# Nanobody variants against a Nitrospinota phosphoribosyltransferase

The target was a phosphoribosyltransferase from Nitrospinota.

Target sequence: MFSRIMKKGNFVLSSGVKSSYTYEYGDLSDAMNEAYCEMLLKKLLVWQKQHGKFSVVVGCETEGIRIGHQLSKLMNLPFYIMPKKRLDYAQIAASPHSAETHWLIVDDIVTTGHSFIRAVDYLEVEEKPETITFACMIKRNPANLDYSAVQGDPEKEQLMVPDERMDFIDKRLVALYSEE

Starting nanobody, numbered sequentially along the chain: EVQLVESGGGVVQPGGSLRLSCAASGFTFRSYNMYWYRQAAGIERELIASIYFLGDTYYVDSVKGRFTISRDNSENTMYLQMNSLRAEDTGLYYCAKRGFKYDEPTFKLRWYDYWGQGTLVTVSS

All structures and binding outcomes described here were computed predictions, and none was measured experimentally.

## 1. Position 100

Swapping the binder's phenylalanine 100 to tryptophan, in CDR3, was predicted to impair binding. Phe100 had rested against target Val120 and Phe168, whereas the indole kept only Phe168, and binder Tyr52, Asn73 and Tyr102 also lost contacts. The larger ring probably fitted this hydrophobic patch less well. The starting design remained the reference.

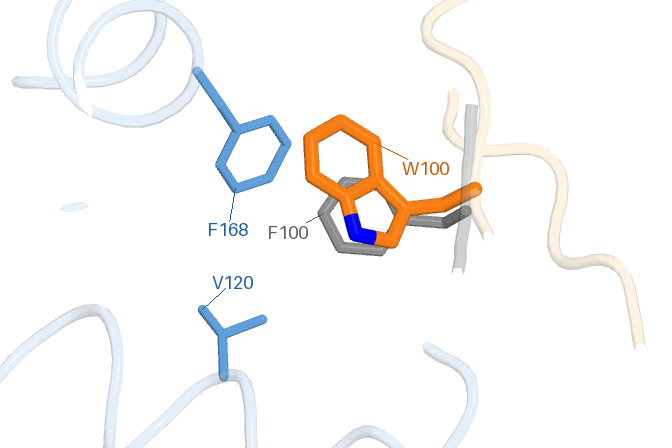
Phenylalanine 100 (gray) to tryptophan (orange), with target Val120 and Phe168 (blue). These views use one predicted model apiece and draw its polar contacts as dashes; the discussion ignores those that don't recur across predictions.

## 2. Positions 30 and 111

Arginine 30 to isoleucine in CDR1, with tryptophan 111 to glutamate in CDR3, brought a large predicted loss. The variant could not be placed reliably on the target. Arg30 had only grazed the surface, but Trp111 had lain against target Leu123, Glu124, Lys128 and Pro129. Replacing that ring with an acid near Glu124 seemed the likelier cause, although the swaps were not separated.

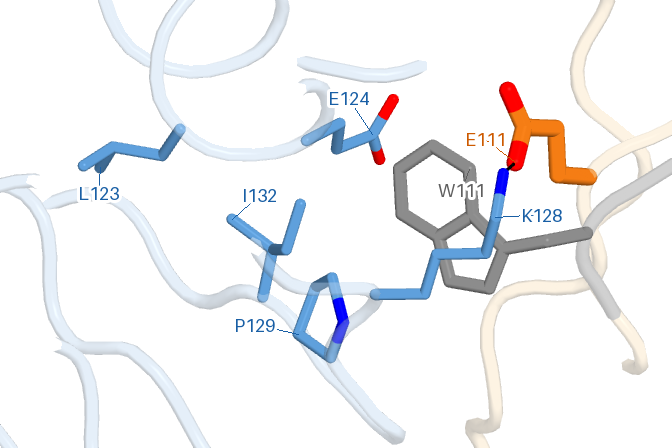
Tryptophan 111 to glutamate, with target Leu123, Glu124, Lys128 and Pro129.

## 3. Position 107

Swapping phenylalanine 107 to histidine, in CDR3, was predicted to improve binding. Phe107 had touched target Trp47, His51 and Arg172. Histidine kept only His51 but added a backbone hydrogen bond to Thr131, while binder Tyr102 and Glu104 gained contact with target Lys171. The smaller, more polar ring may have let the loop settle more favorably. This variant became the reference.

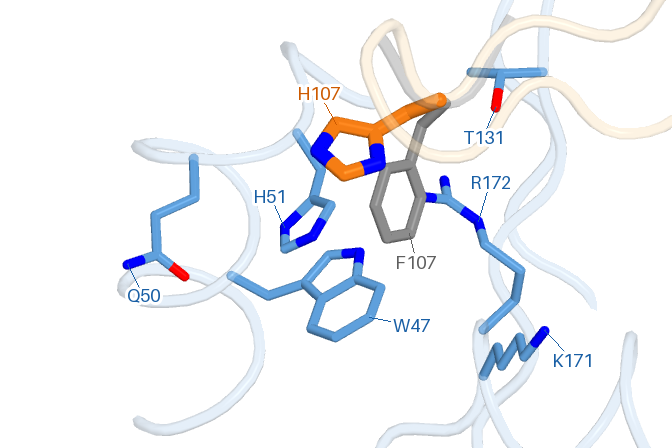
Phenylalanine 107 to histidine, with target Trp47, His51, Thr131 and Arg172.

## 4. Position 33

Predicted affinity was much lower after the swap of asparagine 33 to phenylalanine in CDR1. The amide had formed hydrogen bonds with target Asp121 and Glu124, whereas the ring merely leaned on Asp121. A bulky group unable to donate a hydrogen bond probably left these carboxylates poorly satisfied. The swap was discarded.

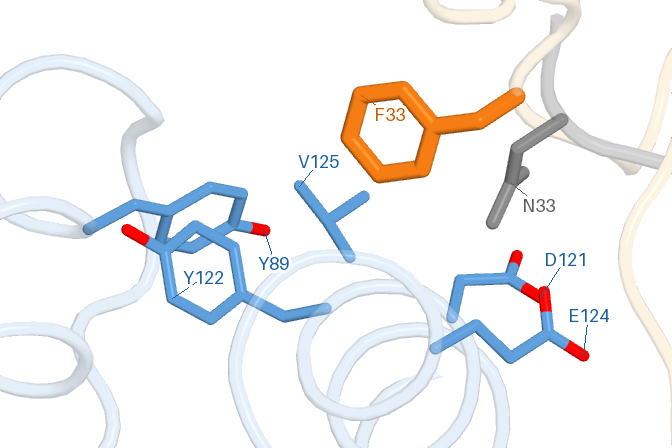
Asparagine 33 to phenylalanine, near target Asp121, Glu124 and Val125.

## 5. Positions 53 and 99

With phenylalanine 53 to tyrosine in CDR2 and glycine 99 to lysine in CDR3, the nanobody was expected to be a far weaker binder. No dependable model of the complex emerged. In the reference, Phe53 lay against target Ile117, Pro162 and Arg165, and Gly99 just brushed Glu124. Either the added hydroxyl or a long side chain in place of glycine could have crowded the interface.

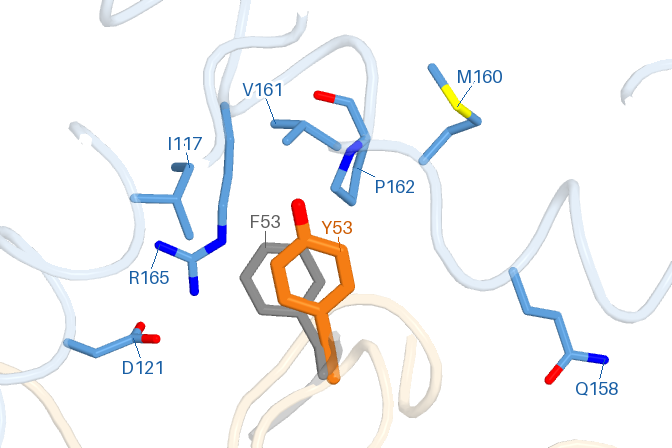
Phenylalanine 53 to tyrosine, superimposed on the earlier design's pose, with target Ile117, Pro162 and Arg165.

## 6. Positions 56 and 58

Two CDR2 swaps, aspartate 56 to tryptophan and tyrosine 58 to glutamine, left predicted affinity essentially unchanged. Trp56 lay against target Arg118, which the aspartate had scarcely reached in the reference. Gln58 traded a contact with target Asp88 for packing and a hydrogen bond to the backbone of Leu87. The new contacts brought no net advantage, and neither swap was kept.

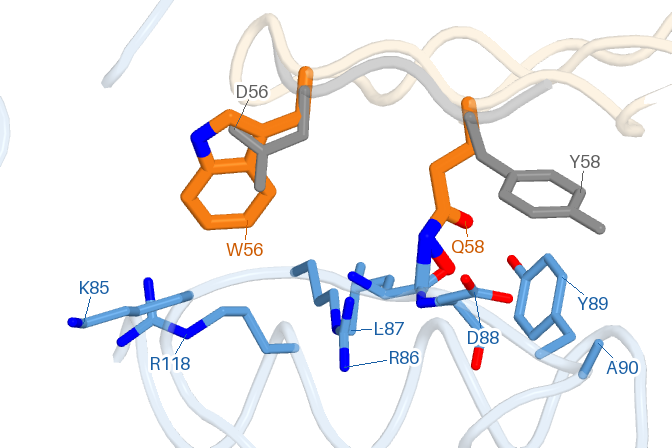
Aspartate 56 to tryptophan and tyrosine 58 to glutamine, with target Leu87, Asp88 and Arg118.

## 7. Position 30

Arginine 30 to phenylalanine, in CDR1, was predicted to make little difference to binding. Both side chains touched target Gln158, but only arginine formed a hydrogen bond to its backbone. That bond therefore appeared dispensable, or was offset by the ring's packing. The reference retained arginine.

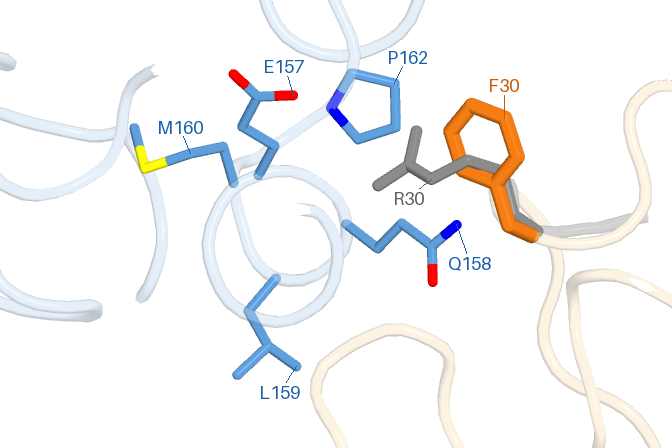
Arginine 30 to phenylalanine, beside target Glu157, Gln158 and Met160.

## 8. Positions 52 and 98

Tyrosine 52 to aspartate in CDR2, with arginine 98 to lysine in CDR3, brought a predicted gain. Tyr52 had rested on target Asp121, and Asp52 formed a salt bridge with Arg118 despite lying near that acid. Lys98 gave up a hydrogen bond to the backbone of target Glu124 but touched both Glu124 and Val125, still close to the like charge of Lys128. The salt bridge plausibly helped, though neither swap was tested alone. Both entered the reference.

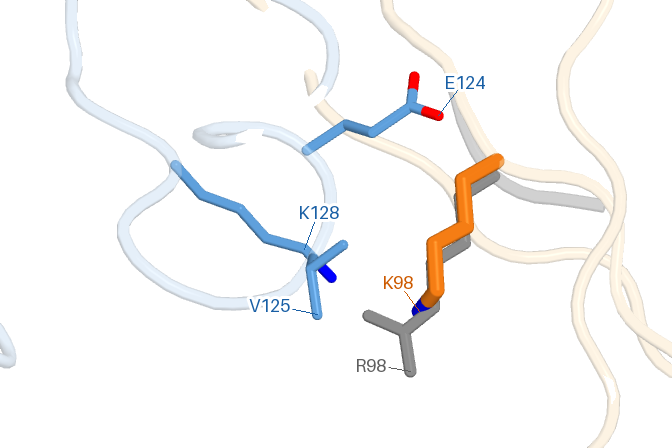
Arginine 98 to lysine, with target Glu124, Val125 and Lys128.

## 9. Position 111

Swapping tryptophan 111 to asparagine was predicted to impair binding severely. This CDR3 tryptophan had spanned target Leu123, Glu124, Lys128, Pro129 and Ile132, with a hydrogen bond to the Pro129 backbone. Asparagine kept only Lys128 and bonded to the Glu127 backbone instead, while binder Tyr35 and Tyr102 also lost contacts. A replacement hydrogen bond apparently could not compensate for the broad nonpolar surface, and Trp111 stayed.

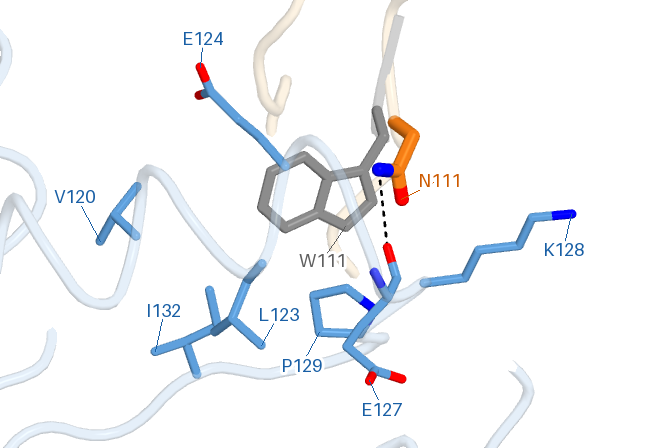
Tryptophan 111 to asparagine, with target Leu123, Glu127, Lys128, Pro129 and Ile132.

## 10. Positions 53 and 102

This round combined phenylalanine 53 to tyrosine in CDR2 with tyrosine 102 to leucine in CDR3, and predicted affinity was lower. Tyr53 kept target Ile117 and Pro162 but exchanged Val161 for Arg165. Leu102 held target Phe168 and Arg172 without reaching Lys171. Added polarity at the first site or shorter reach at the second could have been responsible, and both swaps were dropped.

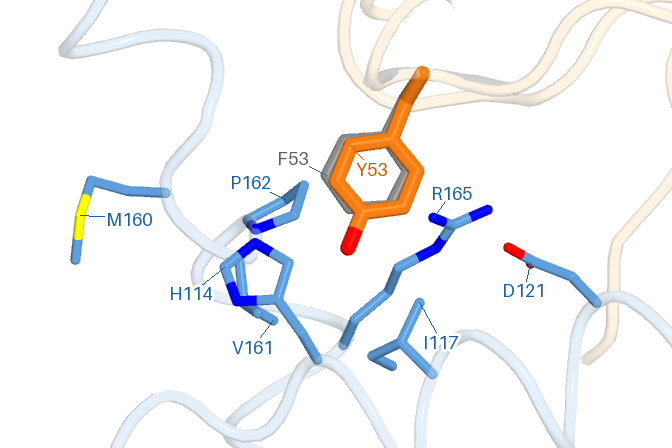
Phenylalanine 53 to tyrosine, among target Ile117, Val161, Pro162 and Arg165.

## 11. Position 102

The variant carrying tyrosine 102 to tryptophan was expected to be a weaker binder than the reference. Of the tyrosine's target partners, Phe168, Lys171 and Arg172, only the last remained. Elsewhere in CDR3, Glu104 lost its salt bridge to target Lys171, and His107 parted from target His51. The larger ring seemed to disturb this stretch of the loop and was not adopted.

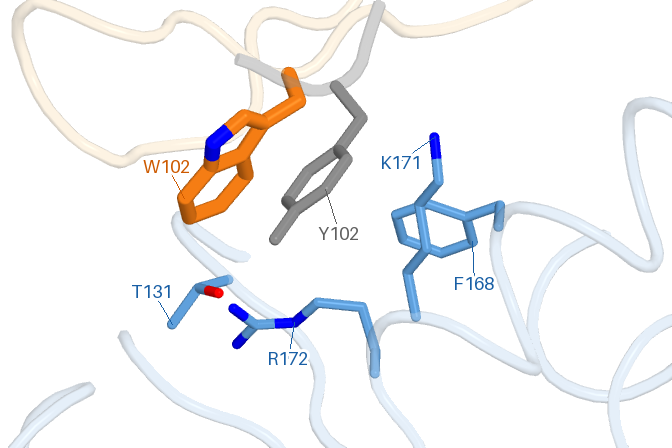
Tyrosine 102 to tryptophan, with target Phe168, Lys171 and Arg172.

## 12. Positions 98 and 111

Lysine 98 to tryptophan and tryptophan 111 to valine, both in CDR3, produced a large predicted loss. The binding geometry was too uncertain for new contacts to be assigned. Valine presumably could not cover the target surface that Trp111 had occupied, and an indole may have been too bulky where Lys98 had met target Glu124 and Val125. Their separate effects remained unresolved.

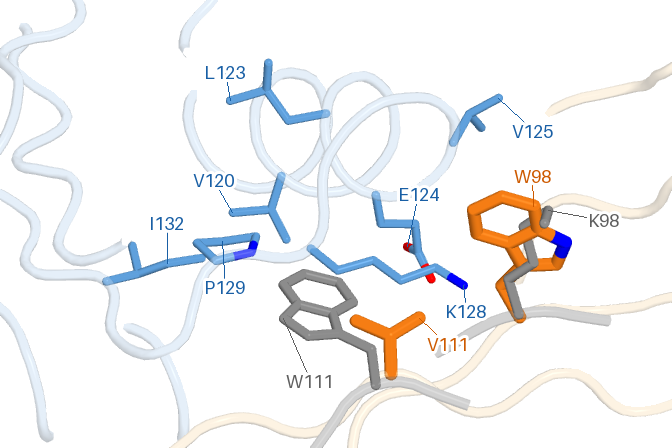
Lysine 98 to tryptophan and tryptophan 111 to valine, with target Leu123, Glu124, Val125 and Pro129.

## 13. Positions 35 and 109

After tyrosine 35 to phenylalanine in CDR1 and leucine 109 to glutamine in CDR3, predicted affinity was much lower. Lacking the hydroxyl, Phe35 lost the hydrogen bond and packing with target Glu124 and kept only Val125. Gln109 preserved the backbone hydrogen bond with target Glu130 but no longer touched Ile132. Removing a donor beside an acid and placing an amide on a hydrophobic patch could each have been costly, and neither swap was retained.

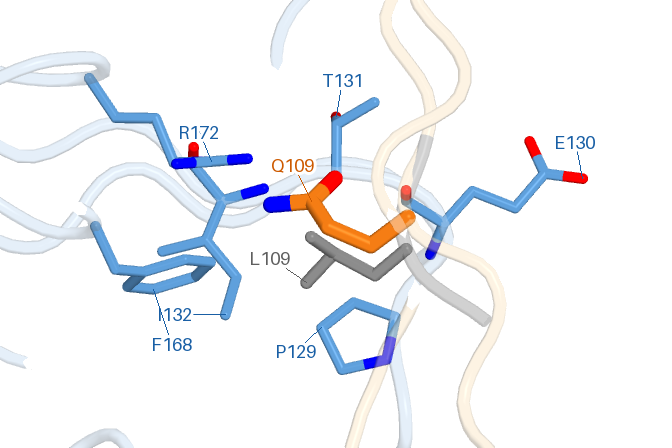
Leucine 109 to glutamine, with target Glu130, Thr131, Ile132 and Phe168.

## 14. Position 109

Leucine 109 to isoleucine gave neither a predicted gain nor a loss. The isomer maintained the backbone hydrogen bond with target Glu130 and the contacts with Thr131, Ile132 and Phe168, giving up only its packing against Glu130. Hydrophobic character thus appeared to matter more than the position of the branch. Leucine remained in the reference.

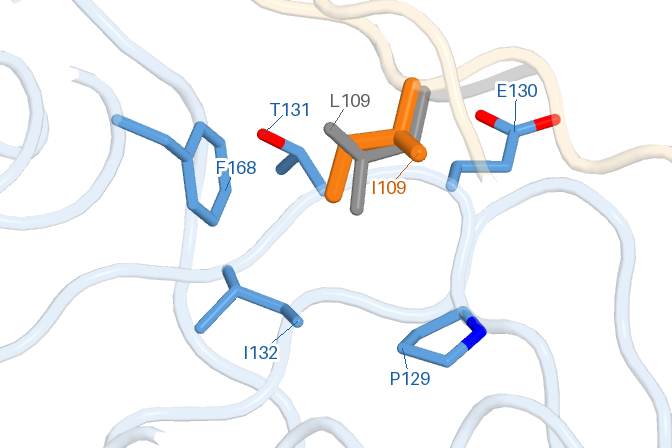
Leucine 109 to isoleucine, against target Glu130, Thr131, Ile132 and Phe168.

## 15. Positions 107 and 111

Histidine 107 to serine and tryptophan 111 to leucine, both in CDR3, were together predicted to impair binding greatly. The complex could not be modelled with confidence. Serine removed the ring that had met target His51, and leucine lacked the indole's breadth and hydrogen bond donor. Round 9 suggested that losing Trp111 could suffice, although a contribution from serine was not excluded.

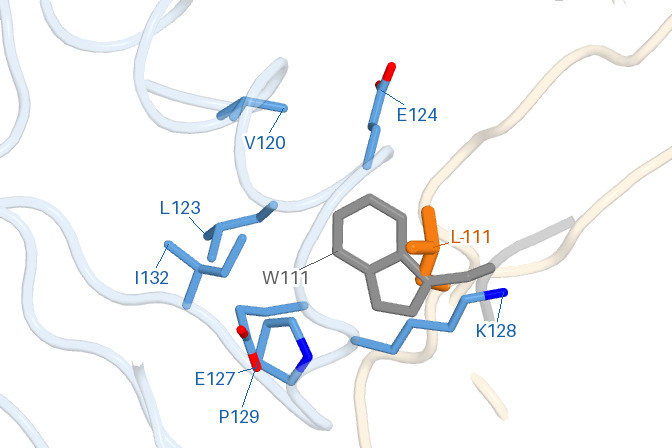
Tryptophan 111 to leucine, with target Leu123, Lys128, Pro129 and Ile132.

## 16. Position 32

With tyrosine 32 to arginine in CDR1, the nanobody was expected to bind about as well as the reference. Tyrosine had only skimmed target Glu164, whereas arginine formed a salt bridge with it but also approached target Arg165. Attraction and repulsion may have cancelled, and the swap was not carried forward.

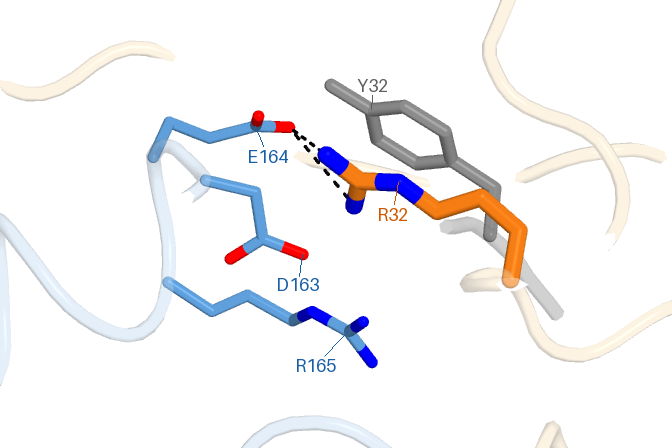
Tyrosine 32 to arginine, near target Asp163, Glu164 and Arg165.

## 17. Position 59

Predicted affinity held steady after the swap of tyrosine 59 to arginine in CDR2. Neither side chain made lasting contact with the target, which probably explained the tolerance. Binder Arg30 gained a hydrogen bond to the backbone of target Met160 without evident benefit, and the reference was unchanged.

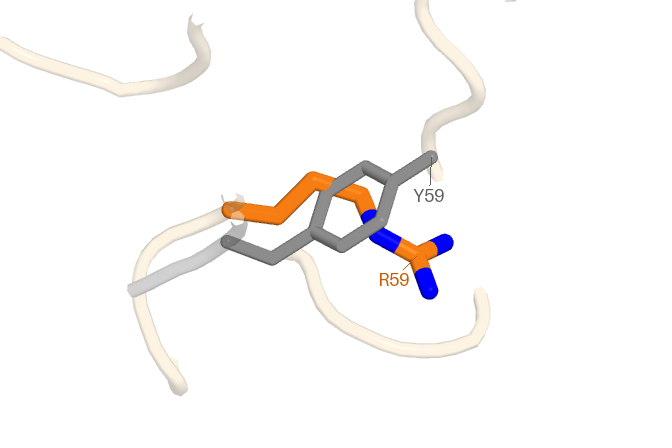
Tyrosine 59 to arginine, with no target residue near enough to be shown.

## 18. Positions 33 and 110

Asparagine 33 to serine in CDR1 was paired with arginine 110 to asparagine in CDR3, and predicted affinity was higher. Ser33 kept the hydrogen bond to target Asp121 but not that to Glu124. Binder Tyr35 gained a bond to the target's Asp121 backbone, and binder Tyr32 met target Arg165. The smaller serine may have let CDR1 sit closer. Position 110 made no steady contact before or after, although an indirect effect remained possible. Both swaps were kept.

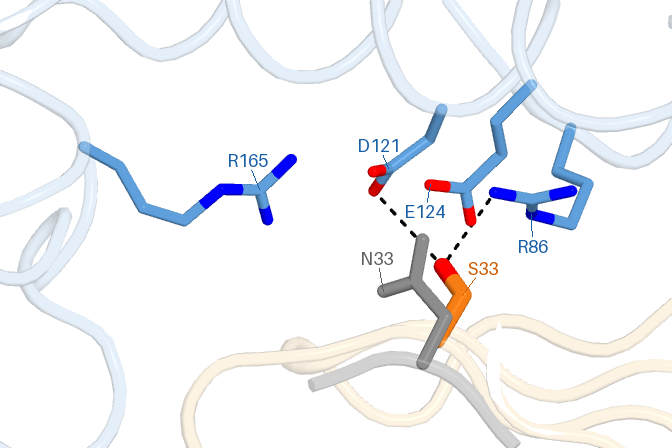
Asparagine 33 to serine, with target Asp121, Glu124 and Arg165.

## The resulting design and the target's preferences

The variant from round 18 was the best overall and was expected to be a far stronger binder than the starting nanobody. It differed from the start in carrying Ser33, Asp52, Lys98, His107 and Asn110.

Final sequence: EVQLVESGGGVVQPGGSLRLSCAASGFTFRSYSMYWYRQAAGIERELIASIDFLGDTYYVDSVKGRFTISRDNSENTMYLQMNSLRAEDTGLYYCAKKGFKYDEPTHKLNWYDYWGQGTLVTVSS

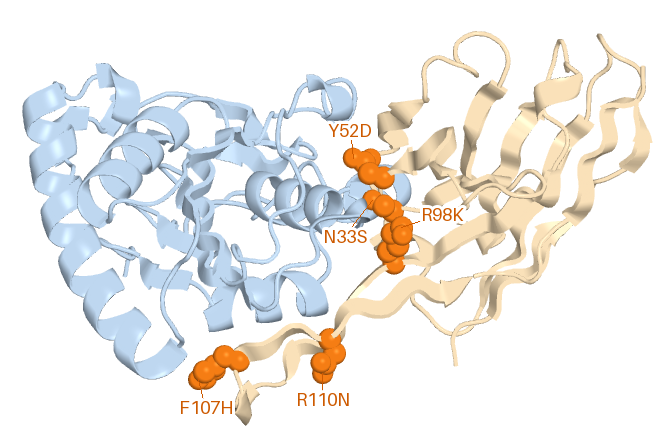
The final complex, with the target in pale blue, the binder in pale orange and the side chains changed from the start as orange spheres.

The predictions favored a closely fitted, largely hydrophobic CDR3. The clearest requirement was binder Trp111, lying across target Leu123, Pro129 and Ile132, since every variant lacking it suffered a large predicted loss. Around target Phe168, the models favored phenylalanine at binder position 100, tyrosine at 102 and either leucine or isoleucine at 109. Histidine was preferred to phenylalanine at 107.

Facing target Asp121 and Glu124, the best model had hydrogen bond donors, namely a small polar residue at binder position 33 and tyrosine at 35. It also placed Asp52 opposite target Arg118, Lys98 against target Glu124 and Val125, and Phe53 on target Ile117 and Val161. The evidence for positions 35, 52, 53 and 98 came only from paired swaps. Binder positions 30, 32, 56, 58 and 59 each tolerated a change, but new contacts there brought no predicted gain.

The predictions argued against replacing Trp111, enlarging the rings at 100 or 102 to tryptophan, and setting a bulky nonpolar side chain at 33 against the target's acidic residues.